Mutational analysis of a minibinder against archemetzincin

The only tryptophan in the target, archemetzincin from a Candidatus Bathyarchaeota archaeon, lies in a helix near the end of the chain, where it formed part of the site modelled for a 65-residue minibinder. All structures and outcomes described here were computed, and none was measured by experiment.

The target sequence was: MIGLKDEVAAFLEDLKLHLKRIFPLADVGVVRVSISPLEKAYTPSRGQYNSTILLSLLKDELEGVEADRILAITSVDLYAQGLNFVFGEAQFPGRIALISLCRLKPEYYGEEDGELFKSRIRKEAVHELSHTLGLAHCPTLTCVMHFSNSIYDTDRKDDKPCQICYKTLWRALGE

The starting binder was: MIKRYLIRVKNEKGRIVEADLYVQKEYFTEEEIKELIKKAKRKLEKYDKDKLPKRIKLIVEAEIQ

In the starting model, binder residues L21, V23, F28 and L36 gathered around that tryptophan, W170. The binder's third strand ran between two target strands, hydrogen bonding to the backbone of D27 to V33 on one side and D68 to I73 on the other. Each step was compared with the working design, the best sequence up to that point, and mutations were carried forward only where stated.

In the first step, L52R was computed to be strongly negative for binding relative to the starting design. Binder L52 lay in a loop with no steady target contact, yet the variant could not be placed confidently on the target. The contacts did not explain the loss.

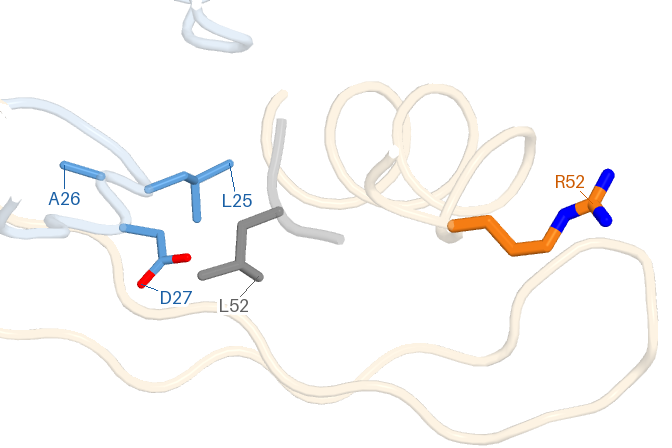
L52R is laid onto the earlier pose near target L25, A26 and D27, with the old side chain gray, the new one orange and target residues blue. Here and below, any dashes link polar atoms that lie close in one sampled model; the text goes by what most predictions agree on, which may be fewer bonds.

A40E/P53S/I56A was flagged as probably far looser than the working design. Binder A40 had rested against target L25, P53 had grazed target D68, and I56 had contacted target F23. No reliable pose emerged for the variant. A charge beside a leucine or a smaller hydrophobic side chain could have been costly, but the mutations were not separated.

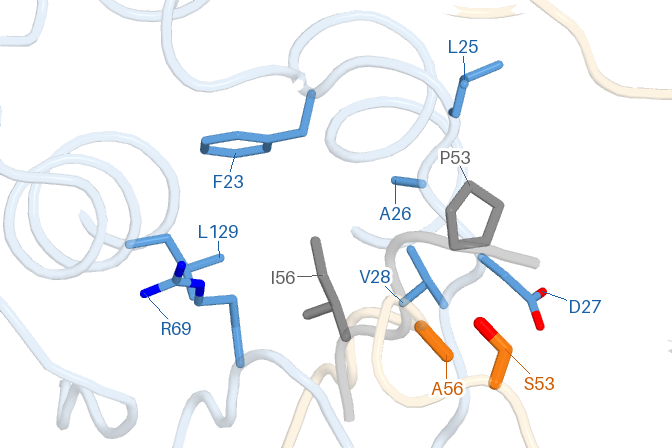
I56A and P53S are laid onto the earlier pose near target F23, L25 and V28.

The predicted effect of E32D was highly unfavorable for binding. E32, in the binder's helix, had formed a salt bridge with target K167, and the variant's placement was uncertain. Aspartate keeps the charge but is one methylene shorter, which suggested that reach mattered here.

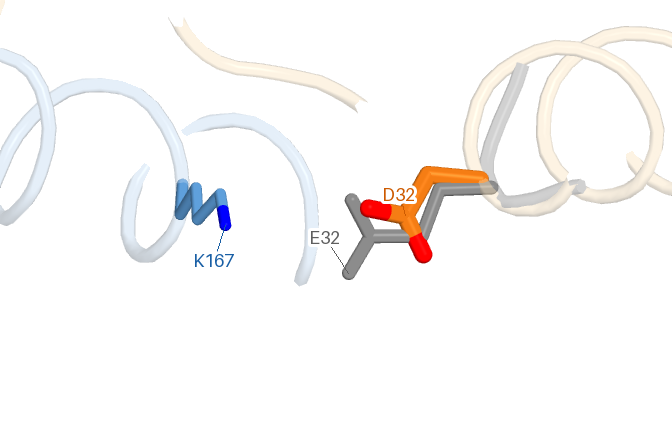
E32D is laid onto the earlier pose beside target K167.

With K54F engineered into the binder, the target was expected to find it a much tighter partner. At the start of the third strand, the lysine had only brushed target D27 and D68. The phenylalanine settled among target F23, A26, D68, R69, L133 and L173, and its backbone paired with target L25 and D27. Binder L44 and L52 also gained contact with target L25, and K51 with target D27. The ring appeared to anchor the strand in a largely hydrophobic pocket, and this variant became the working design.

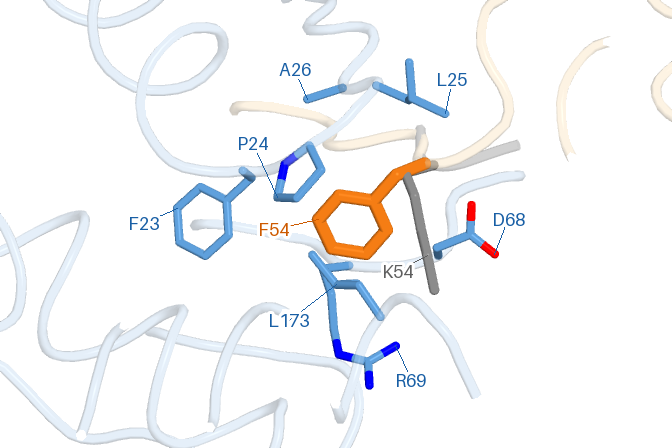
K54F is shown among target F23, A26, D68, R69 and L173.

If R55G were made, the binder was predicted to bind about equally well. Binder R55 had held target D68 and R69 through backbone hydrogen bonds, all of which glycine preserved, so the side chain seemed dispensable.

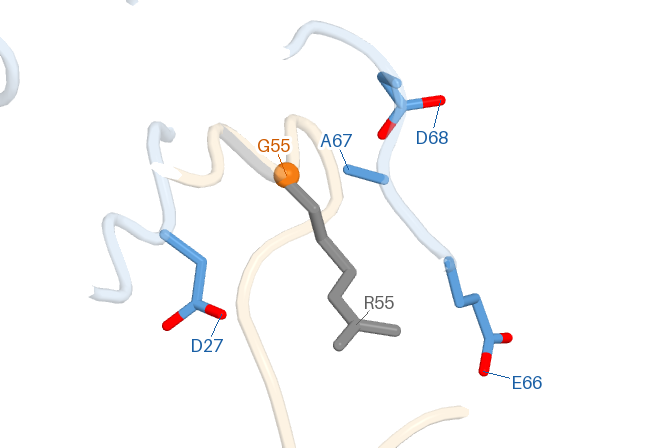
R55G is shown near target D27, E66, A67 and D68.

L44D seemed to leave the modelled affinity far lower. The leucine, on the binder's helix, had leaned on target L25, and with aspartate no dependable complex was obtained. A carboxylate was probably a poor neighbor for that nonpolar side chain.

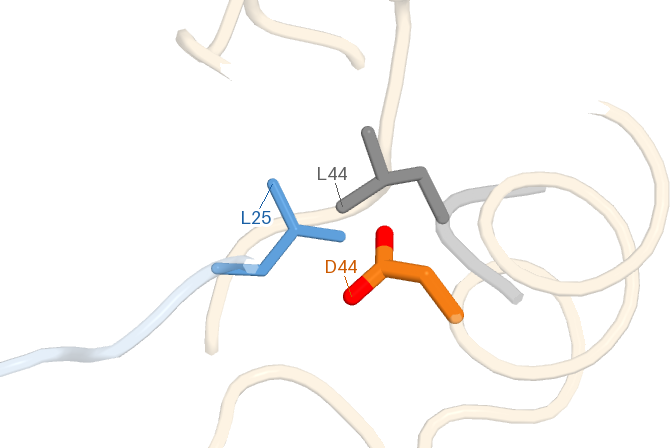
L44D is shown beside target L25.

Computed against the working design, F54T was negative for binding. Threonine kept the backbone pairing and the contact with target A26, and added a hydrogen bond to the backbone of target P24. It no longer reached target F23, L133 or L173, however, implying that the polar bond could not replace a filled pocket.

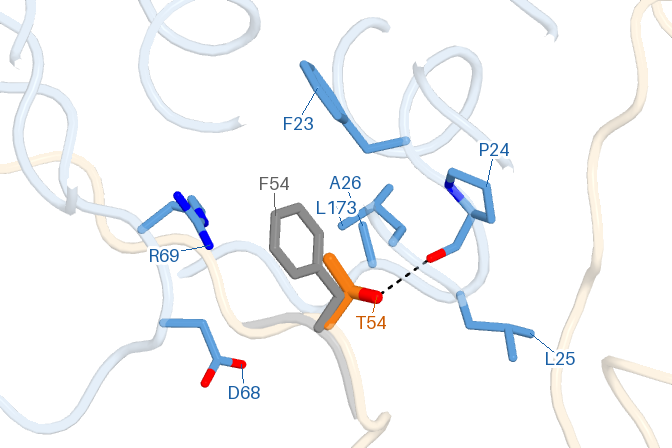
F54T is shown among target F23, P24, A26 and L173.

A62G was flagged as probably indistinguishable from the working design. This binder loop residue kept its backbone bond to target V33, so its methyl group apparently added little. Binder I59 lost contact with target V31 at no evident cost.

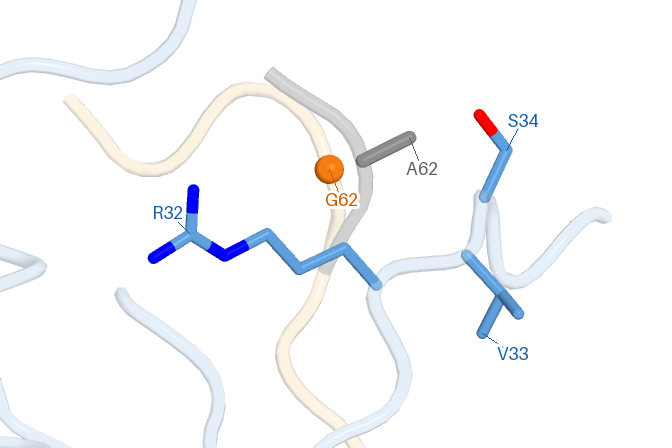
A62G is shown beside target R32, V33 and S34.

The computed effect of K49G/I56L/K57A was neutral for binding. Binder K49 had scarcely met target E66. Leucine at binder position 56 exchanged target F23 for L19, R69 and L129, while alanine at 57 gave up packing against target G29, V31, V65 and A67. Both kept their backbone pairing, although binder V60 and A62 lost theirs with target V33. Gains and losses may have cancelled.

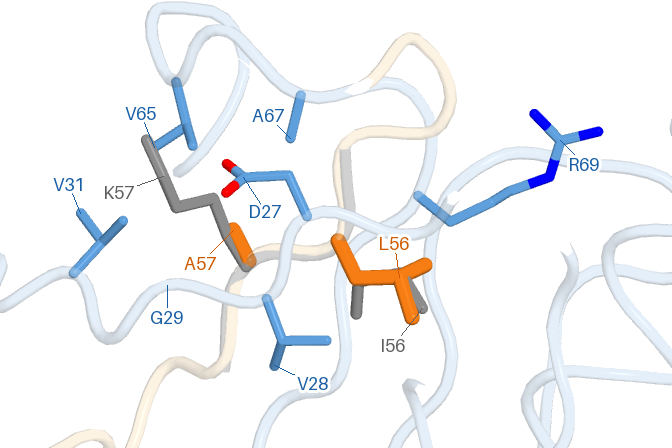
I56L and K57A are shown with target V28, G29, V31, V65, A67 and R69.

A binder carrying K57F was expected to be a much looser partner for the target. The lysine's backbone had paired with target R69 and L71. The phenylalanine paired instead with target D27 and G29 and lay against F23, A26, R69 and L129, taking over several partners of binder F54 and I56. The strand had apparently slipped out of register, and binder L44, K51 and L52 lost their hold on target L25 and D27.

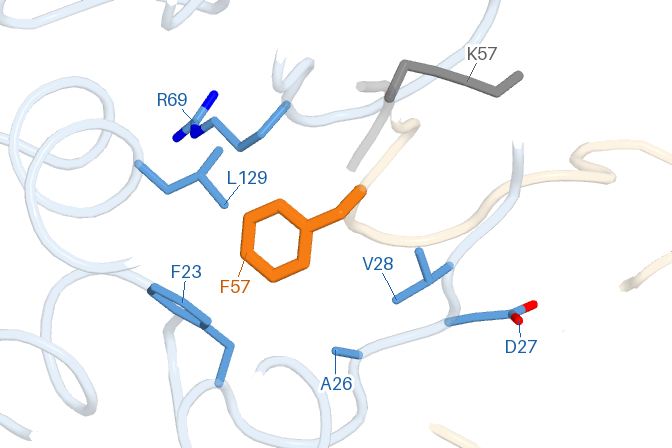
K57F is shown near target F23, A26, R69 and L129, with the old binder laid onto the new pose.

With I2W/E12K/R55G, the binder was predicted to bind the target better. In the first strand, I2 had touched only target R21, whereas the broader tryptophan also reached target I22, K160 and Y166. Binder position 12 made no steady contact before or after, G55 kept its backbone bonds, and K51 lost contact with target D27. Since R55G alone had been neutral, the tryptophan was a plausible source of the gain, but no variant isolated it. All three mutations entered the working design.

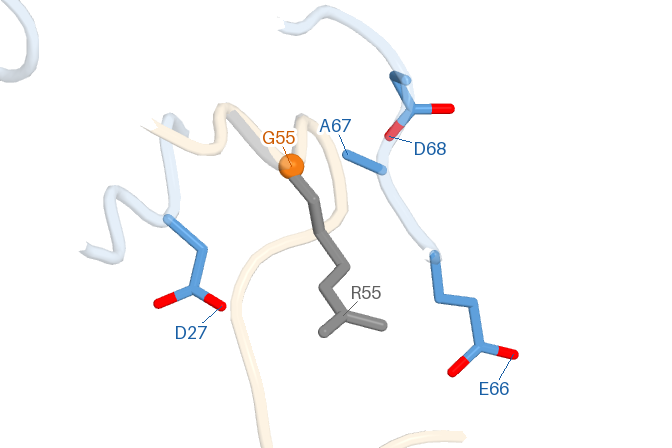
R55G, one of the three mutations, is shown near target D27, E66, A67 and D68.

F28L appeared to leave the predicted affinity about where it was. In this binder loop, leucine lay against target Y166 and K167 as phenylalanine had, suggesting that a nonpolar side chain sufficed without a ring.

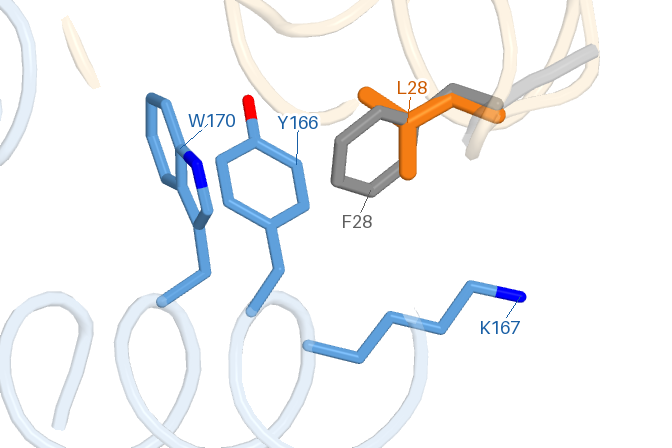
F28L is shown with target Y166, K167 and W170.

Q24P was computed to be positive for binding and was carried forward. In the binder's second strand, glutamine had contacted target K160 and Y166, and proline kept only Y166. Elsewhere, binder K51 regained target D27, and binder V60 met target R32. The local contacts did not explain the gain, though proline may have stiffened the backbone ahead of the loop bearing binder Y27 and F28.

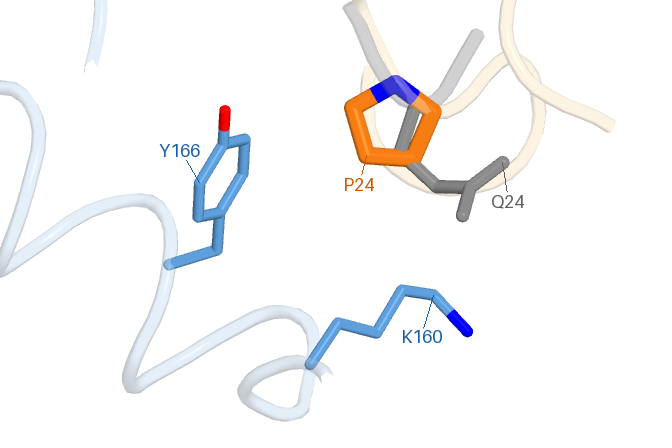
Q24P is shown beside target K160 and Y166.

E63K was probably indistinguishable from the working design in predicted binding. The glutamate, near the binder's end, had hydrogen bonded to target S34, while lysine merely skimmed target L38. That bond seemed to contribute little.

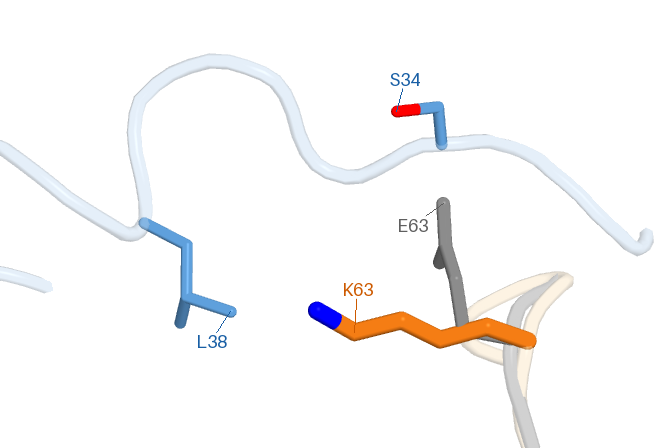
E63K is shown with target S34 and L38.

The modelled effect of F54R was strongly unfavorable for binding. Arginine formed a salt bridge with target D68 but lost both the pocket contacts and the backbone pairing with target L25 and D27. Binder L52 also moved from target L25 and A26 to E66. Together with the results for lysine and threonine, this suggested that the pocket preferred nonpolar bulk to charge or hydrogen bonding.

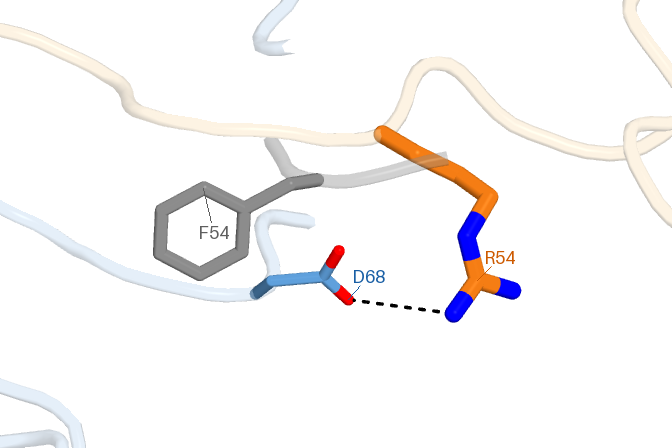
F54R is shown beside target D68, with the old binder laid onto the new pose.

If L21G/F28D/I56L were introduced, the target was expected to find the binder a far looser partner. Glycine removed the packing of binder L21 against target P24 and W170. Aspartate at 28 replaced contacts on target Y166 and K167 with backbone hydrogen bonds to Q163 and K167, and binder L56 again reached target L19 and L129. Because I56L had been tolerated in another combination, the lost hydrophobic contacts at 21 and 28 were the likelier cause, although neither was tested alone.

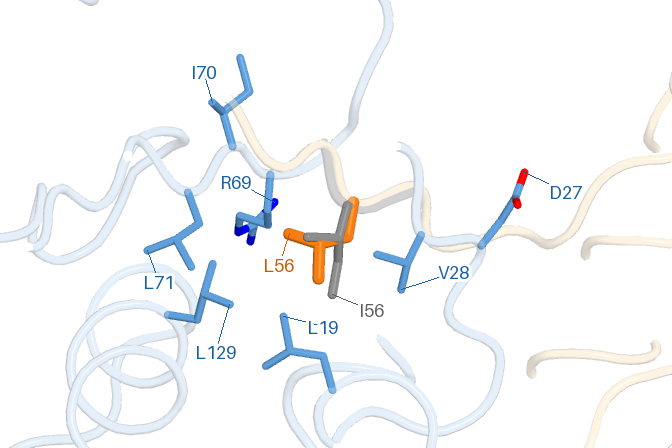
I56L, one of the three mutations, is shown among target L19, V28, R69 and L129.

With P53M, the binder was predicted to bind worse. Methionine touched target L25 as proline had, and binder I56 gained target L19, but binder L44, K51 and L52 lost contacts with target L25 and D27. The rigid proline may have held this loop in a shape that let its neighbors engage.

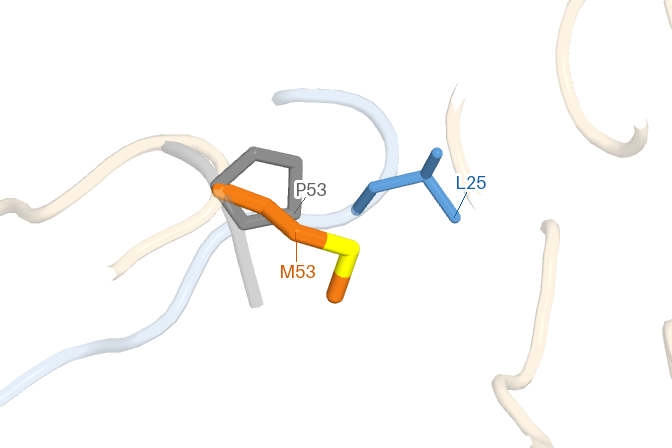
P53M is shown beside target L25.

L58F/V60W/I64Y seemed to lower the computed affinity. Binder F58 extended its contacts to target L12, K16 and L19. W60 reached target L4, V8, V30 and I73 but lost its backbone pairing with target V31 and V33, while Y64 left target I73, T74 and L101 for P37. Binder A62 also separated from target V33. The combined bulk probably pried this end of the strand away.

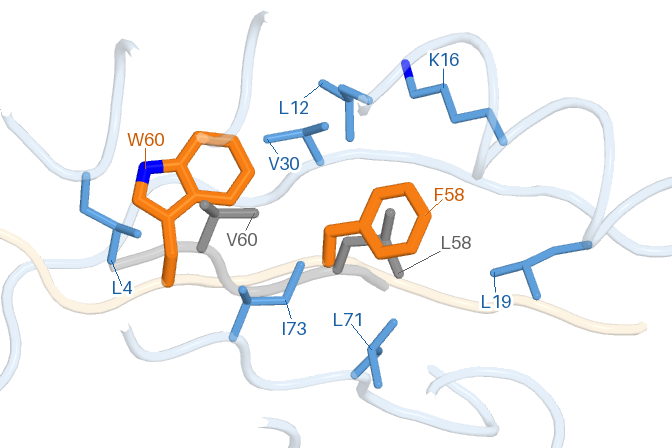
L58F and V60W are shown among target L4, L12, K16, L19, V30 and I73.

Against the working design, A19E was computed to be negative for binding. The alanine, in the binder's second strand, had only just reached target L25, and glutamate made similarly faint contact with target K20 and L25. Amid other shifts, binder A40 lost target L25 and K51 lost target D27. The charge may have disturbed this nonpolar patch without forming a compensating salt bridge.

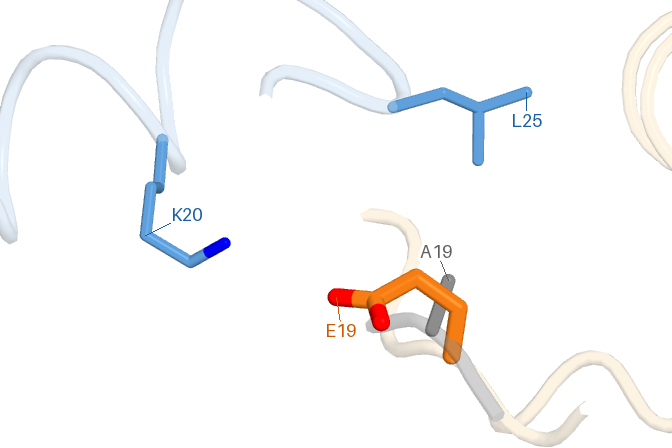
A19E is shown near target K20 and L25.

The best design overall carried I2W/E12K/Q24P/K54F/R55G. It had a confidently modelled interface and was predicted to bind far better than the starting binder.

Its sequence was: MWKRYLIRVKNKKGRIVEADLYVPKEYFTEEEIKELIKKAKRKLEKYDKDKLPFGIKLIVEAEIQ

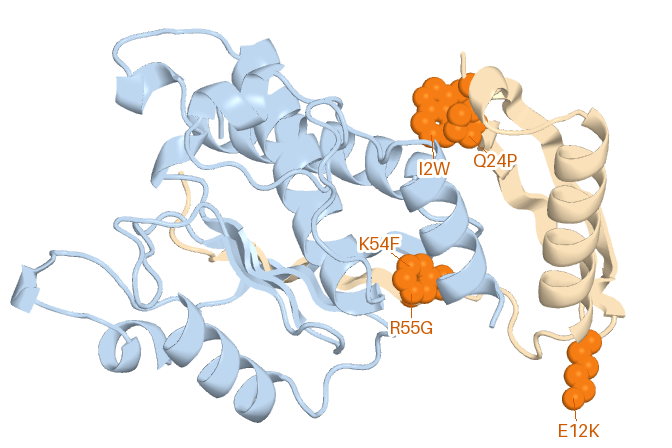
The final complex is shown with the target pale blue, the binder pale orange and the side chains that differ from the start as orange spheres.

Taken together, the predictions favored a binder whose third strand, from position 54 to 61, paired with the target along both edges and stayed in register. The clearest preference was for phenylalanine at 54, in the pocket lined by target F23, A26, L133 and L173. Moderately sized aliphatic residues suited binder positions 56, 58 and 60, whereas 55, 62 and 63 tolerated the changes tried. Near target Y166, K167 and W170, the favored binder had hydrophobic residues at 21 and 28, proline at 24, the full reach of glutamate at 32 and, less certainly, tryptophan at 2.

Around target L25, the predictions favored a nonpolar surface formed by binder A40, L44, L52 and P53, with A19 at its edge. They disfavored charged residues on that surface, polar or charged residues at 54, phenylalanine at 57, and simultaneous enlargement of 58, 60 and 64. New side-chain contacts did not improve predicted binding when they came at the expense of the strand's backbone pairing.